Biochemist: A histidine, the only one in its chain, sits on a helix among hydrophobic side chains, with strands nearby. That is our site on integration host factor subunit alpha from Sphingomonadaceae, and the binder is a nanobody.

The target sequence is MARDGKTLTRAQIAKAISRNTPITVVQAYAFADAILEHMACALERGENVKISRFGTFVQREKGRRLARNPNTGEKAVVTARRVVTFNPSDFLRQRVAGPID

The starting nanobody is QVQLVESGGGLVQAGDSLRLSCAASGRSFSIIIMAWFRQAPGKEREFVAAINWSRGTTYYADSVRGRFTISKDNAKNTVNLRMNSLKSEDTAIYYCAAPAAYYDSSGNTVIDDLYWGQGTQVTVSS

In silico complex, binder last:
């Protein structure tokens, strides 16, 4: 876990898997990459992605809205689009909500 | 929700070939990656080979590269491991394993635990 204010990356996850299992970093990348790719494909199809005891990646539609072009100042209609939000599981929320410090 | 069943193990002589199969079955699932691991007596389980289901990309442990070939059959949800030029050090119980996804009643793609087969014995005599 990166504790110095850095973001946990796929590479750090693969290294952690490799240090704790009898597989190499290359093999750990293969598993992580395949899982993330499968999640991405499911989201592209409009499916939510649930990871047990972790949370759910939920798709929501953002409605049409008016936005200002920061370069020109002109207002334009932004069409409806899909966004992905993450809803933590109860299990994960309890782990994160533990004592601070 | 996913069951993995290996087959094709047996007793062979060094230099021989074997073909292992792993069939995945279950209700409303998809395979993400299928991998073979092996465990020799008194040793830790080690990675052998894997195939990314959607891309077909293959991965091999160095000890088997060039001798083993992993392939898949999408129609049967089956992965095969063709093992050529077998050596006595290939003697082990071979397990297939898959991280898989299933679809729940609400239509969510659920990525759950890693599924393992019960294993198939391969014994290579010198």
């Amino acid at each position: 876990m990166a504790r110095d204010g850095k973001t946990l990356t796929r590479a750090q996850i693969a290294k952690a898997i490799s240090r704790n299992t009898p597989i190499t970093v290359v093999q750990a990348y293969a598993f992580a990459d395949a899982i993330l790719e499968h999640m991405a494909c499911a989201l592209e199809r409009g499916e939510n992605v649930k990871i047990s005891r972790f949370g759910t990646f939920v798709q929501r539609e953002k409605g049409r809205r008016l936005a200002r072009n920061p370069n020109t100042g002109e207002k334009a209609v932004v069409t409806a689009r899909r966004v992905v939000t993450f809803n933590p599981s109860d299990f994960l929320r309890q782990r994160v909500a533990g004592p601070i410090d | 929700q996913v069951q993995l069943v290996e087959s094709g193990g047996g007793l062979v002589q060094a230099g021989d070939s074997l073909r292992l199969s792993c069939a995945a079955s279950g209700r409303s699932f998809s395979i993400i990656i299928m991998a073979w691991f092996r465990q020799a007596p008194g040793k830790e389980r080690e990675f052998v080979a894997a195939i990314n289901w959607s891309r077909g990309t293959t991965y091999y442990a160095d000890s088997v590269r060039g001798r083993f070939t992993i392939s898949k059959d999408n129609a049967k949800n089956t992965v095969n491991l063709r093992m050529n030029s077998l050596k006595s050090e290939d003697t082990a119980i071979y397990y297939c394993a898959a991280p898989a996804a299933y679809y729940d009643s609400s239509g969510n793609t659920v990525i759950d635990d890693l599924y393992w087969g019960q294993g198939t014995q391969v014994t290579v005599s010198s």

Structural biologist: Numbering is sequential along each chain, not by an antibody scheme. All structures and binding outcomes here are computed, and none has been measured. The starting nanobody has no reliable pose on the target.

Biochemist: What does the first trial, Ile32→Pro + Ile111→Thr in the nanobody, do?

Structural biologist: Predicted affinity falls. Proline restricts the CDR1 backbone and threonine makes CDR3 less hydrophobic, but neither design docks convincingly, so contacts offer no explanation.

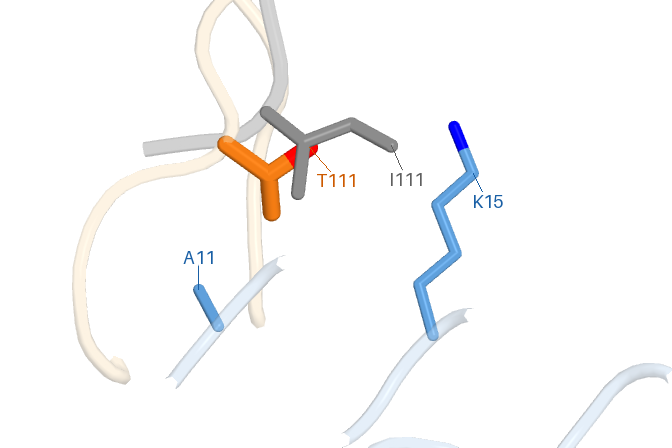
Ile111→Thr near target Ala11 and Lys15, with the old binder laid onto the new pose; in close-ups, old side chains are gray, new ones orange and target residues blue. Here and below, any dashes link polar atoms that lie close in one sampled model; some don't hold up in repeat predictions, and the text doesn't count them.

Biochemist: And Arg55→Ser + Tyr103→Gly + Val110→His?

Structural biologist: This variant is less likely to bind than the start, by the model. CDR2 loses a charge, while CDR3 loses one ring and gains another. The pose is still uncertain, and no single edit can be blamed.

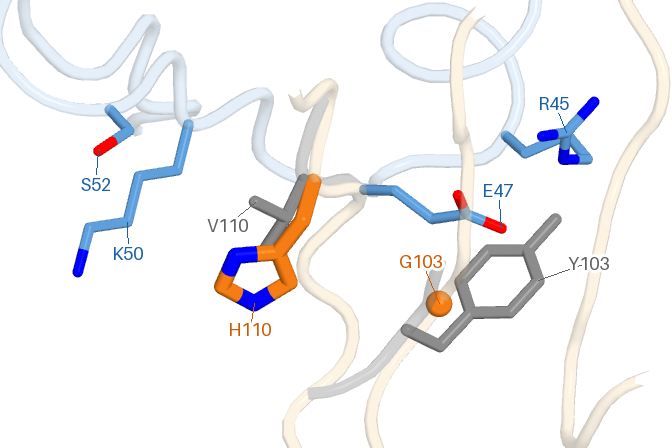
Val110→His and Tyr103→Gly, with target Arg45, Glu47, Lys50 and Ser52.

Biochemist: What about Ile33→Leu + Ser54→Arg + Tyr103→Arg?

Structural biologist: Predicted affinity rises, and a credible pose appears. Leu33 in CDR1 rests against target Phe31. Arg54 in CDR2 lies along target Glu37 and Cys41, forming a salt bridge with the glutamate, and Arg103 in CDR3 pairs likewise with target Glu47. Complementary charges plausibly help position the nanobody, though the edits share the credit. This becomes the current lead.

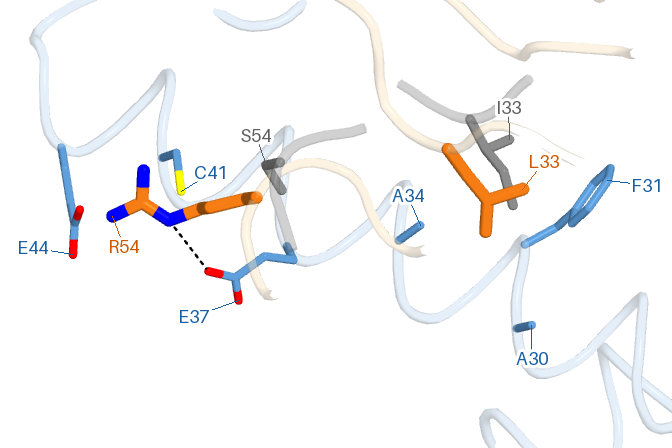
Ile33→Leu and Ser54→Arg, with target residues including Phe31, Glu37 and Cys41.

Biochemist: How does Ser30→Trp fare on that design?

Structural biologist: It is expected to reduce affinity. Ser30 in CDR1 hydrogen-bonds to target His38, the histidine you mentioned. Tryptophan replaces the small hydroxyl with a bulky ring, which may not fit there, and the pose becomes unreliable.

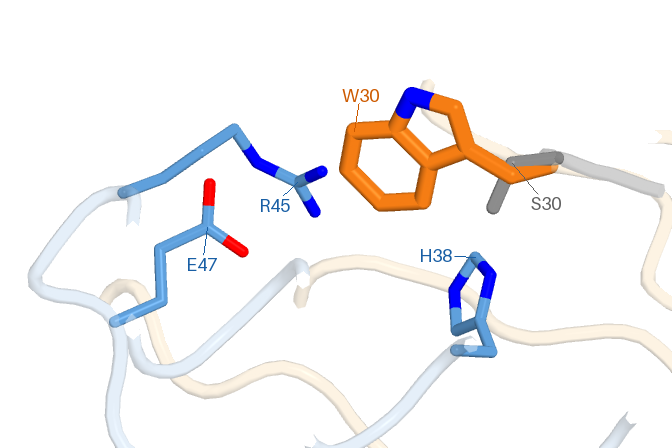
Ser30→Trp, with target His38, Arg45 and Glu47.

Biochemist: And the conservative pair Ile32→Val + Arg54→Lys?

Structural biologist: Predicted affinity falls sharply, and no dependable pose remains. Ile32 nestles against Ala34, Ile35 and His38 on the target helix, and valine is a carbon shorter. Lysine keeps the charge of Arg54 but lacks the broad guanidinium group that meets target Glu37. Either loss could be responsible.

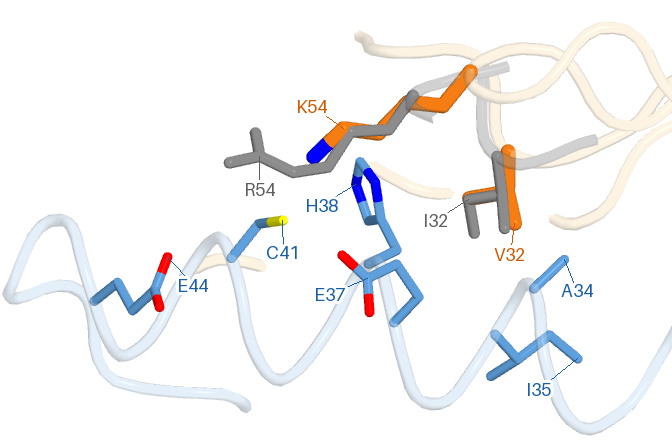
Ile32→Val and Arg54→Lys, with target residues including Ala34, Ile35, Glu37 and His38.

Biochemist: What happens with Asn108→Phe + Ile111→Tyr in CDR3?

Structural biologist: Predicted affinity is much higher. Asn108 only grazes target Asn48 and Lys50, whereas Phe108 spreads over those and Val49, Thr56 and Val58. Ile111 already touches target Met39 and makes a backbone hydrogen bond with Lys50. Tyr111 keeps these, adds packing on His38 and Val49, and extends the backbone pairing to Ser52. It also hydrogen-bonds to His38 and to the backbone of His38 and Met39.

Elsewhere, binder Tyr59 gains contact with target Phe31, while Arg54 packs less against Glu37. The new rings seem to fill out the surface along the target's strands and helix, though their shares cannot be separated. Both edits enter the current lead.

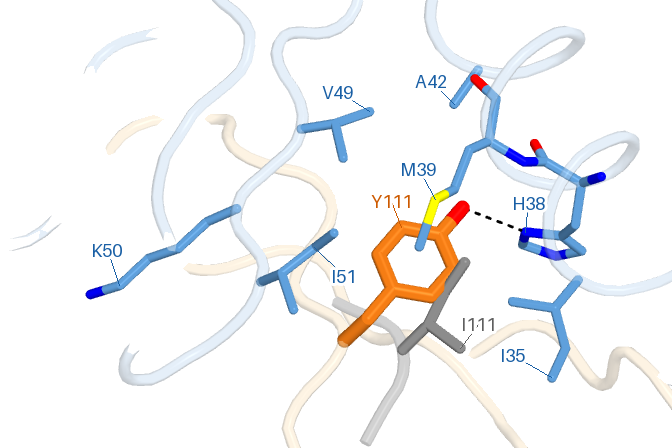
Ile111→Tyr, with target residues including His38, Met39, Val49 and Lys50.

Biochemist: Between those two lies Thr109. What does Thr109→Asp do?

Structural biologist: The variant is far less likely to bind, by the model, and has no trustworthy pose. Thr109 touches target Ala42, hydrogen-bonds to Glu47, and pairs its backbone with Asn48 and Lys50 like an added strand. Aspartate would put a negative charge beside that glutamate, and it suits strands less well than threonine.

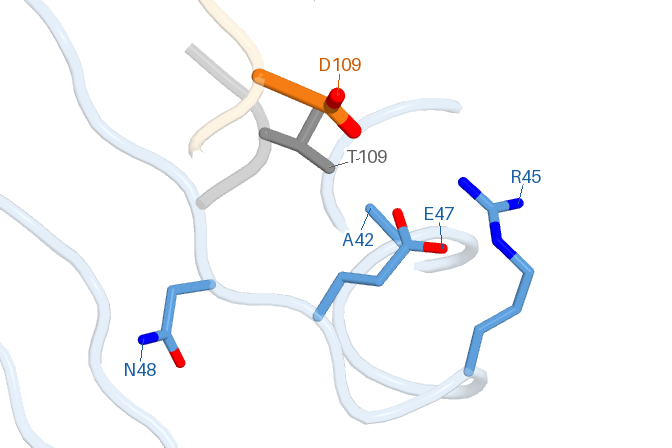
Thr109→Asp, with target Ala42, Arg45, Glu47 and Asn48.

Biochemist: Back in CDR1, what about Ser30→Asn?

Structural biologist: Predicted affinity drops steeply. The hydrogen bond to target His38 disappears, and asparagine merely brushes that residue. Together with the tryptophan result, this suggests the position needs serine's short reach, and polarity alone is not enough.

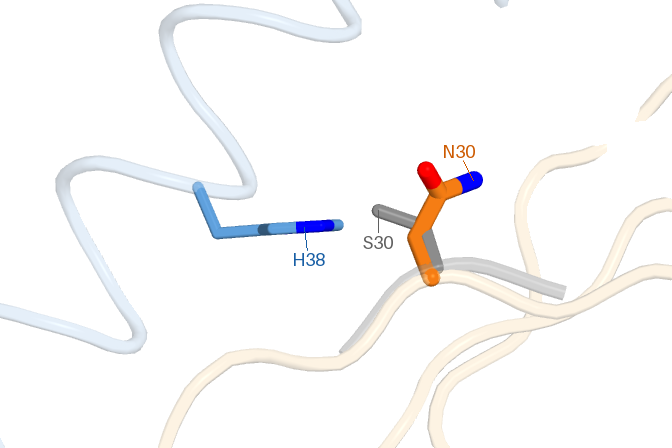
Ser30→Asn, with target His38.

Biochemist: And Arg103→Asn + Tyr111→Glu?

Structural biologist: The pair is expected to reduce affinity greatly, and the docking becomes uncertain. Asparagine cannot form the salt bridge to target Glu47. Glutamate replaces the tyrosine ring with a charge beside target Met39 and Val49, where burying it would probably be costly. Either edit might account for the drop.

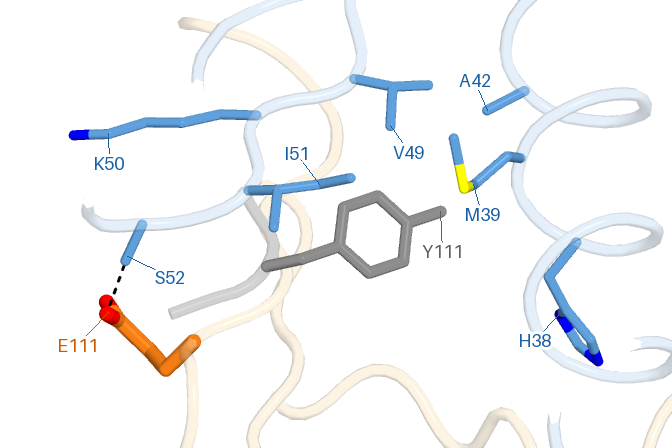
Tyr111→Glu, with target residues including His38, Met39, Val49 and Lys50.

Biochemist: What if Leu33→Ile restores the starting residue?

Structural biologist: Predicted affinity is about the same. Both isomers sit against target Phe31 and Ala34, so this hydrophobic spot appears to accept either shape. That hints that the arginines mattered more in the earlier triple edit, although the background has since changed. The current lead keeps leucine.

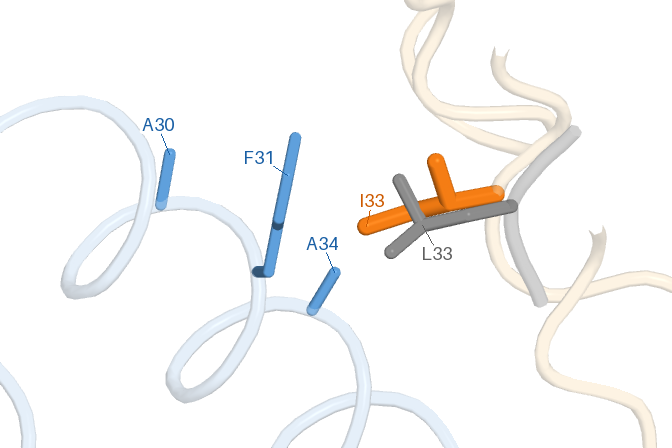
Leu33→Ile, with target Ala30, Phe31 and Ala34.

Biochemist: How about Arg103→Tyr + Asp112→Tyr?

Structural biologist: Predicted affinity is far lower, with no convincing pose. Position 103 again loses its charge pairing with target Glu47. Asp112 only skims target Ser52, and a large ring there might disturb neighboring Tyr111, but the two effects cannot be told apart.

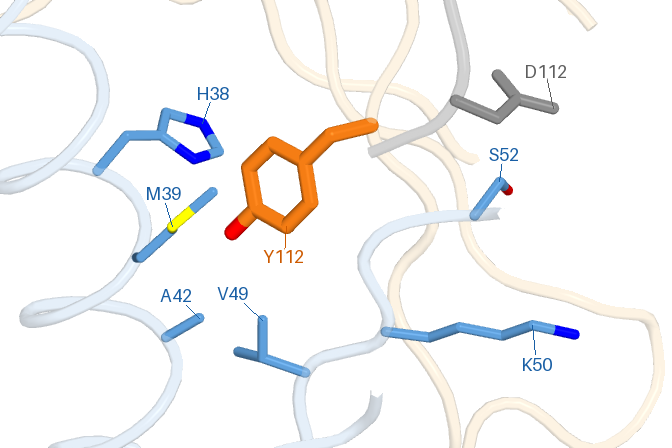
Asp112→Tyr, with the variant laid onto the earlier design's pose and target residues including His38, Lys50 and Ser52.

Biochemist: What does Tyr111→Phe do alone?

Structural biologist: It is expected to reduce affinity sharply. Phenylalanine still lies against target His38, Met39 and Val49, and the backbone pairing with Lys50 and Ser52 survives. What vanishes is the hydrogen bonding to His38 and the helix backbone. Since the edit removes only the hydroxyl, that group appears to supply a grip that the ring cannot provide by itself.

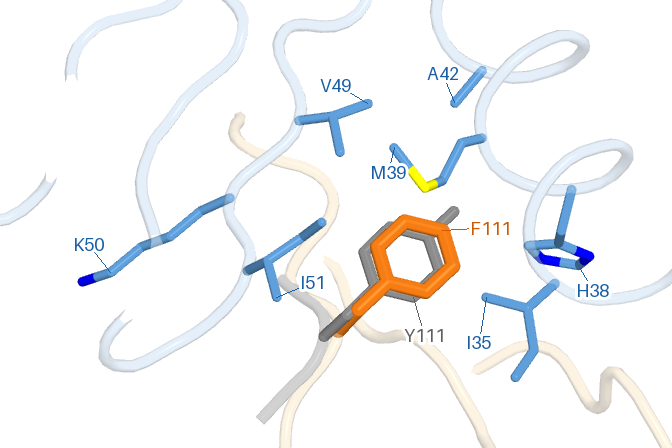
Tyr111→Phe, with target residues including His38, Met39 and Val49.

Biochemist: And Tyr59→Trp + Arg103→Tyr?

Structural biologist: By the model, this design is much less likely to bind. Trp59 in CDR2 covers target Ala30 and Phe31 as tyrosine does, but Tyr103 hardly reaches Glu47 and the salt bridge is gone. Binder Asp112 gains a hydrogen bond to target Ser52, while Tyr111 loses its backbone bond there and Leu33 leaves target Ala34. The lost charge pair is a likely cause, although Arg103 is never replaced on its own.

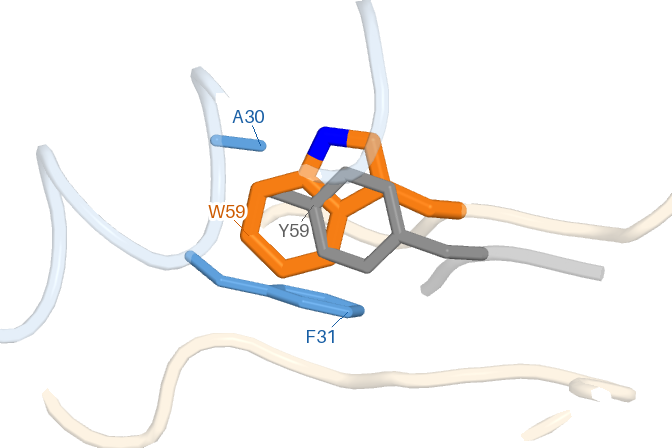
Tyr59→Trp, with target Ala30 and Phe31.

Biochemist: Also in CDR2, what about Asn52→Leu?

Structural biologist: That edit is expected to enhance affinity. Asn52 makes only glancing contact with target Ala34, whereas leucine settles against Phe31, a face that should suit hydrocarbon better than an amide. This apparently outweighs losing the contact of Leu33 with target Ala34 and the backbone hydrogen bond from binder Tyr60 to target Gln27. Leu52 joins the current lead.

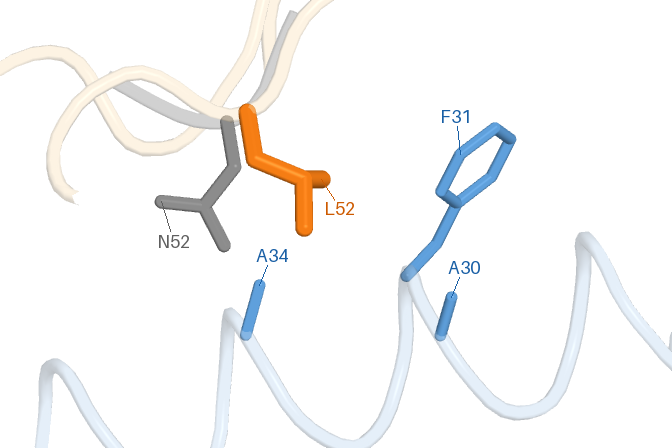
Asn52→Leu, with target Ala30, Phe31 and Ala34.

Biochemist: How does Ile31→Asn in CDR1 fare?

Structural biologist: Predicted affinity falls a long way. Both residues scarcely touch target His38, and binder Asp112 even gains a hydrogen bond to target Ser52, so the contacts do not explain it. Perhaps isoleucine supports the loop's shape.

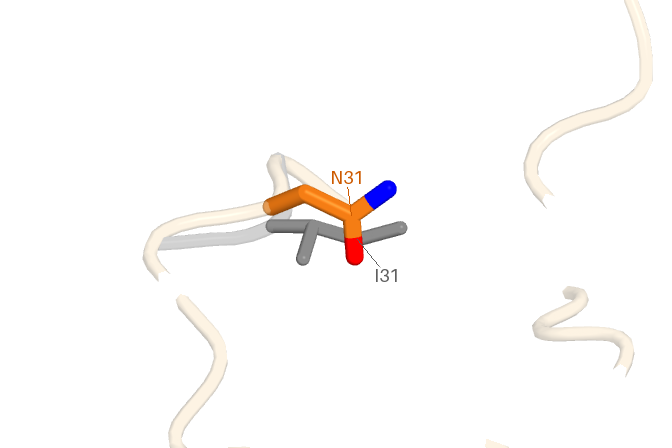
Ile31→Asn, with no target residue close enough to be drawn.

Biochemist: And Pro99→Phe in CDR3?

Structural biologist: Predicted affinity is essentially unchanged. Proline has no consistent target contact, while phenylalanine reaches target Ile35. Binder Leu52 and Asp112 also pick up packing on target Ala34 and Ser52, respectively. Extra contact brings no clear benefit here, so proline stays.

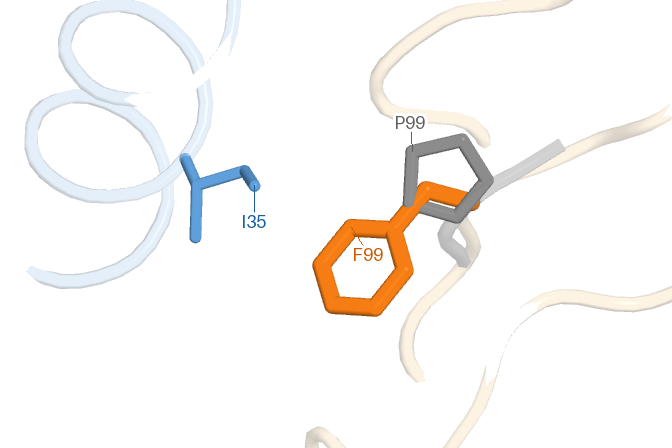
Pro99→Phe, with target Ile35.

Biochemist: Which design comes out best overall?

Structural biologist: The one carrying Ile33→Leu + Asn52→Leu + Ser54→Arg + Tyr103→Arg + Asn108→Phe + Ile111→Tyr. Its predicted affinity is far higher than the start's, though the modelled interface is only moderately confident.

Its sequence is QVQLVESGGGLVQAGDSLRLSCAASGRSFSIILMAWFRQAPGKEREFVAAILWRRGTTYYADSVRGRFTISKDNAKNTVNLRMNSLKSEDTAIYYCAAPAAYRDSSGFTVYDDLYWGQGTQVTVSS

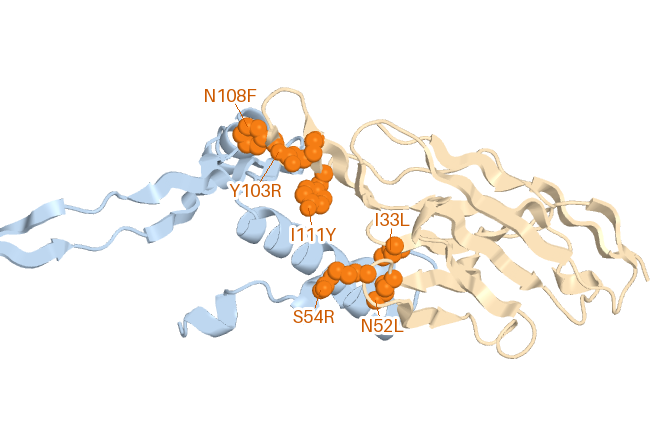
The whole final complex, with the target pale blue, the binder pale orange and side chains that differ from the start as orange spheres.

Biochemist: So what does this target want from a binder?

Structural biologist: The predictions favor a CDR3 that pairs its backbone with the target strand around Lys50. Binder position 108 carries an aromatic ring over that surface, 109 a threonine beside target Glu47, and 111 a tyrosine whose hydroxyl reaches the helix at His38. Binder Ser30 and Ile32 meet the same histidine, one with a small hydroxyl and the other with a hydrophobic side chain.

Around target Phe31, they favor hydrophobic cover from leucine or isoleucine at binder position 33, Leu52, Tyr59 and framework Phe47, with framework Phe37 nearby on target Pro22 and Ile23. Arginines at binder positions 54 and 103 complement target Glu37 and Glu47, though their support comes from combined edits.

The predictions argue against larger residues at binder position 30, asparagine at 31, a negative charge at 109, losing the hydroxyl at 111, and combinations that give up either arginine.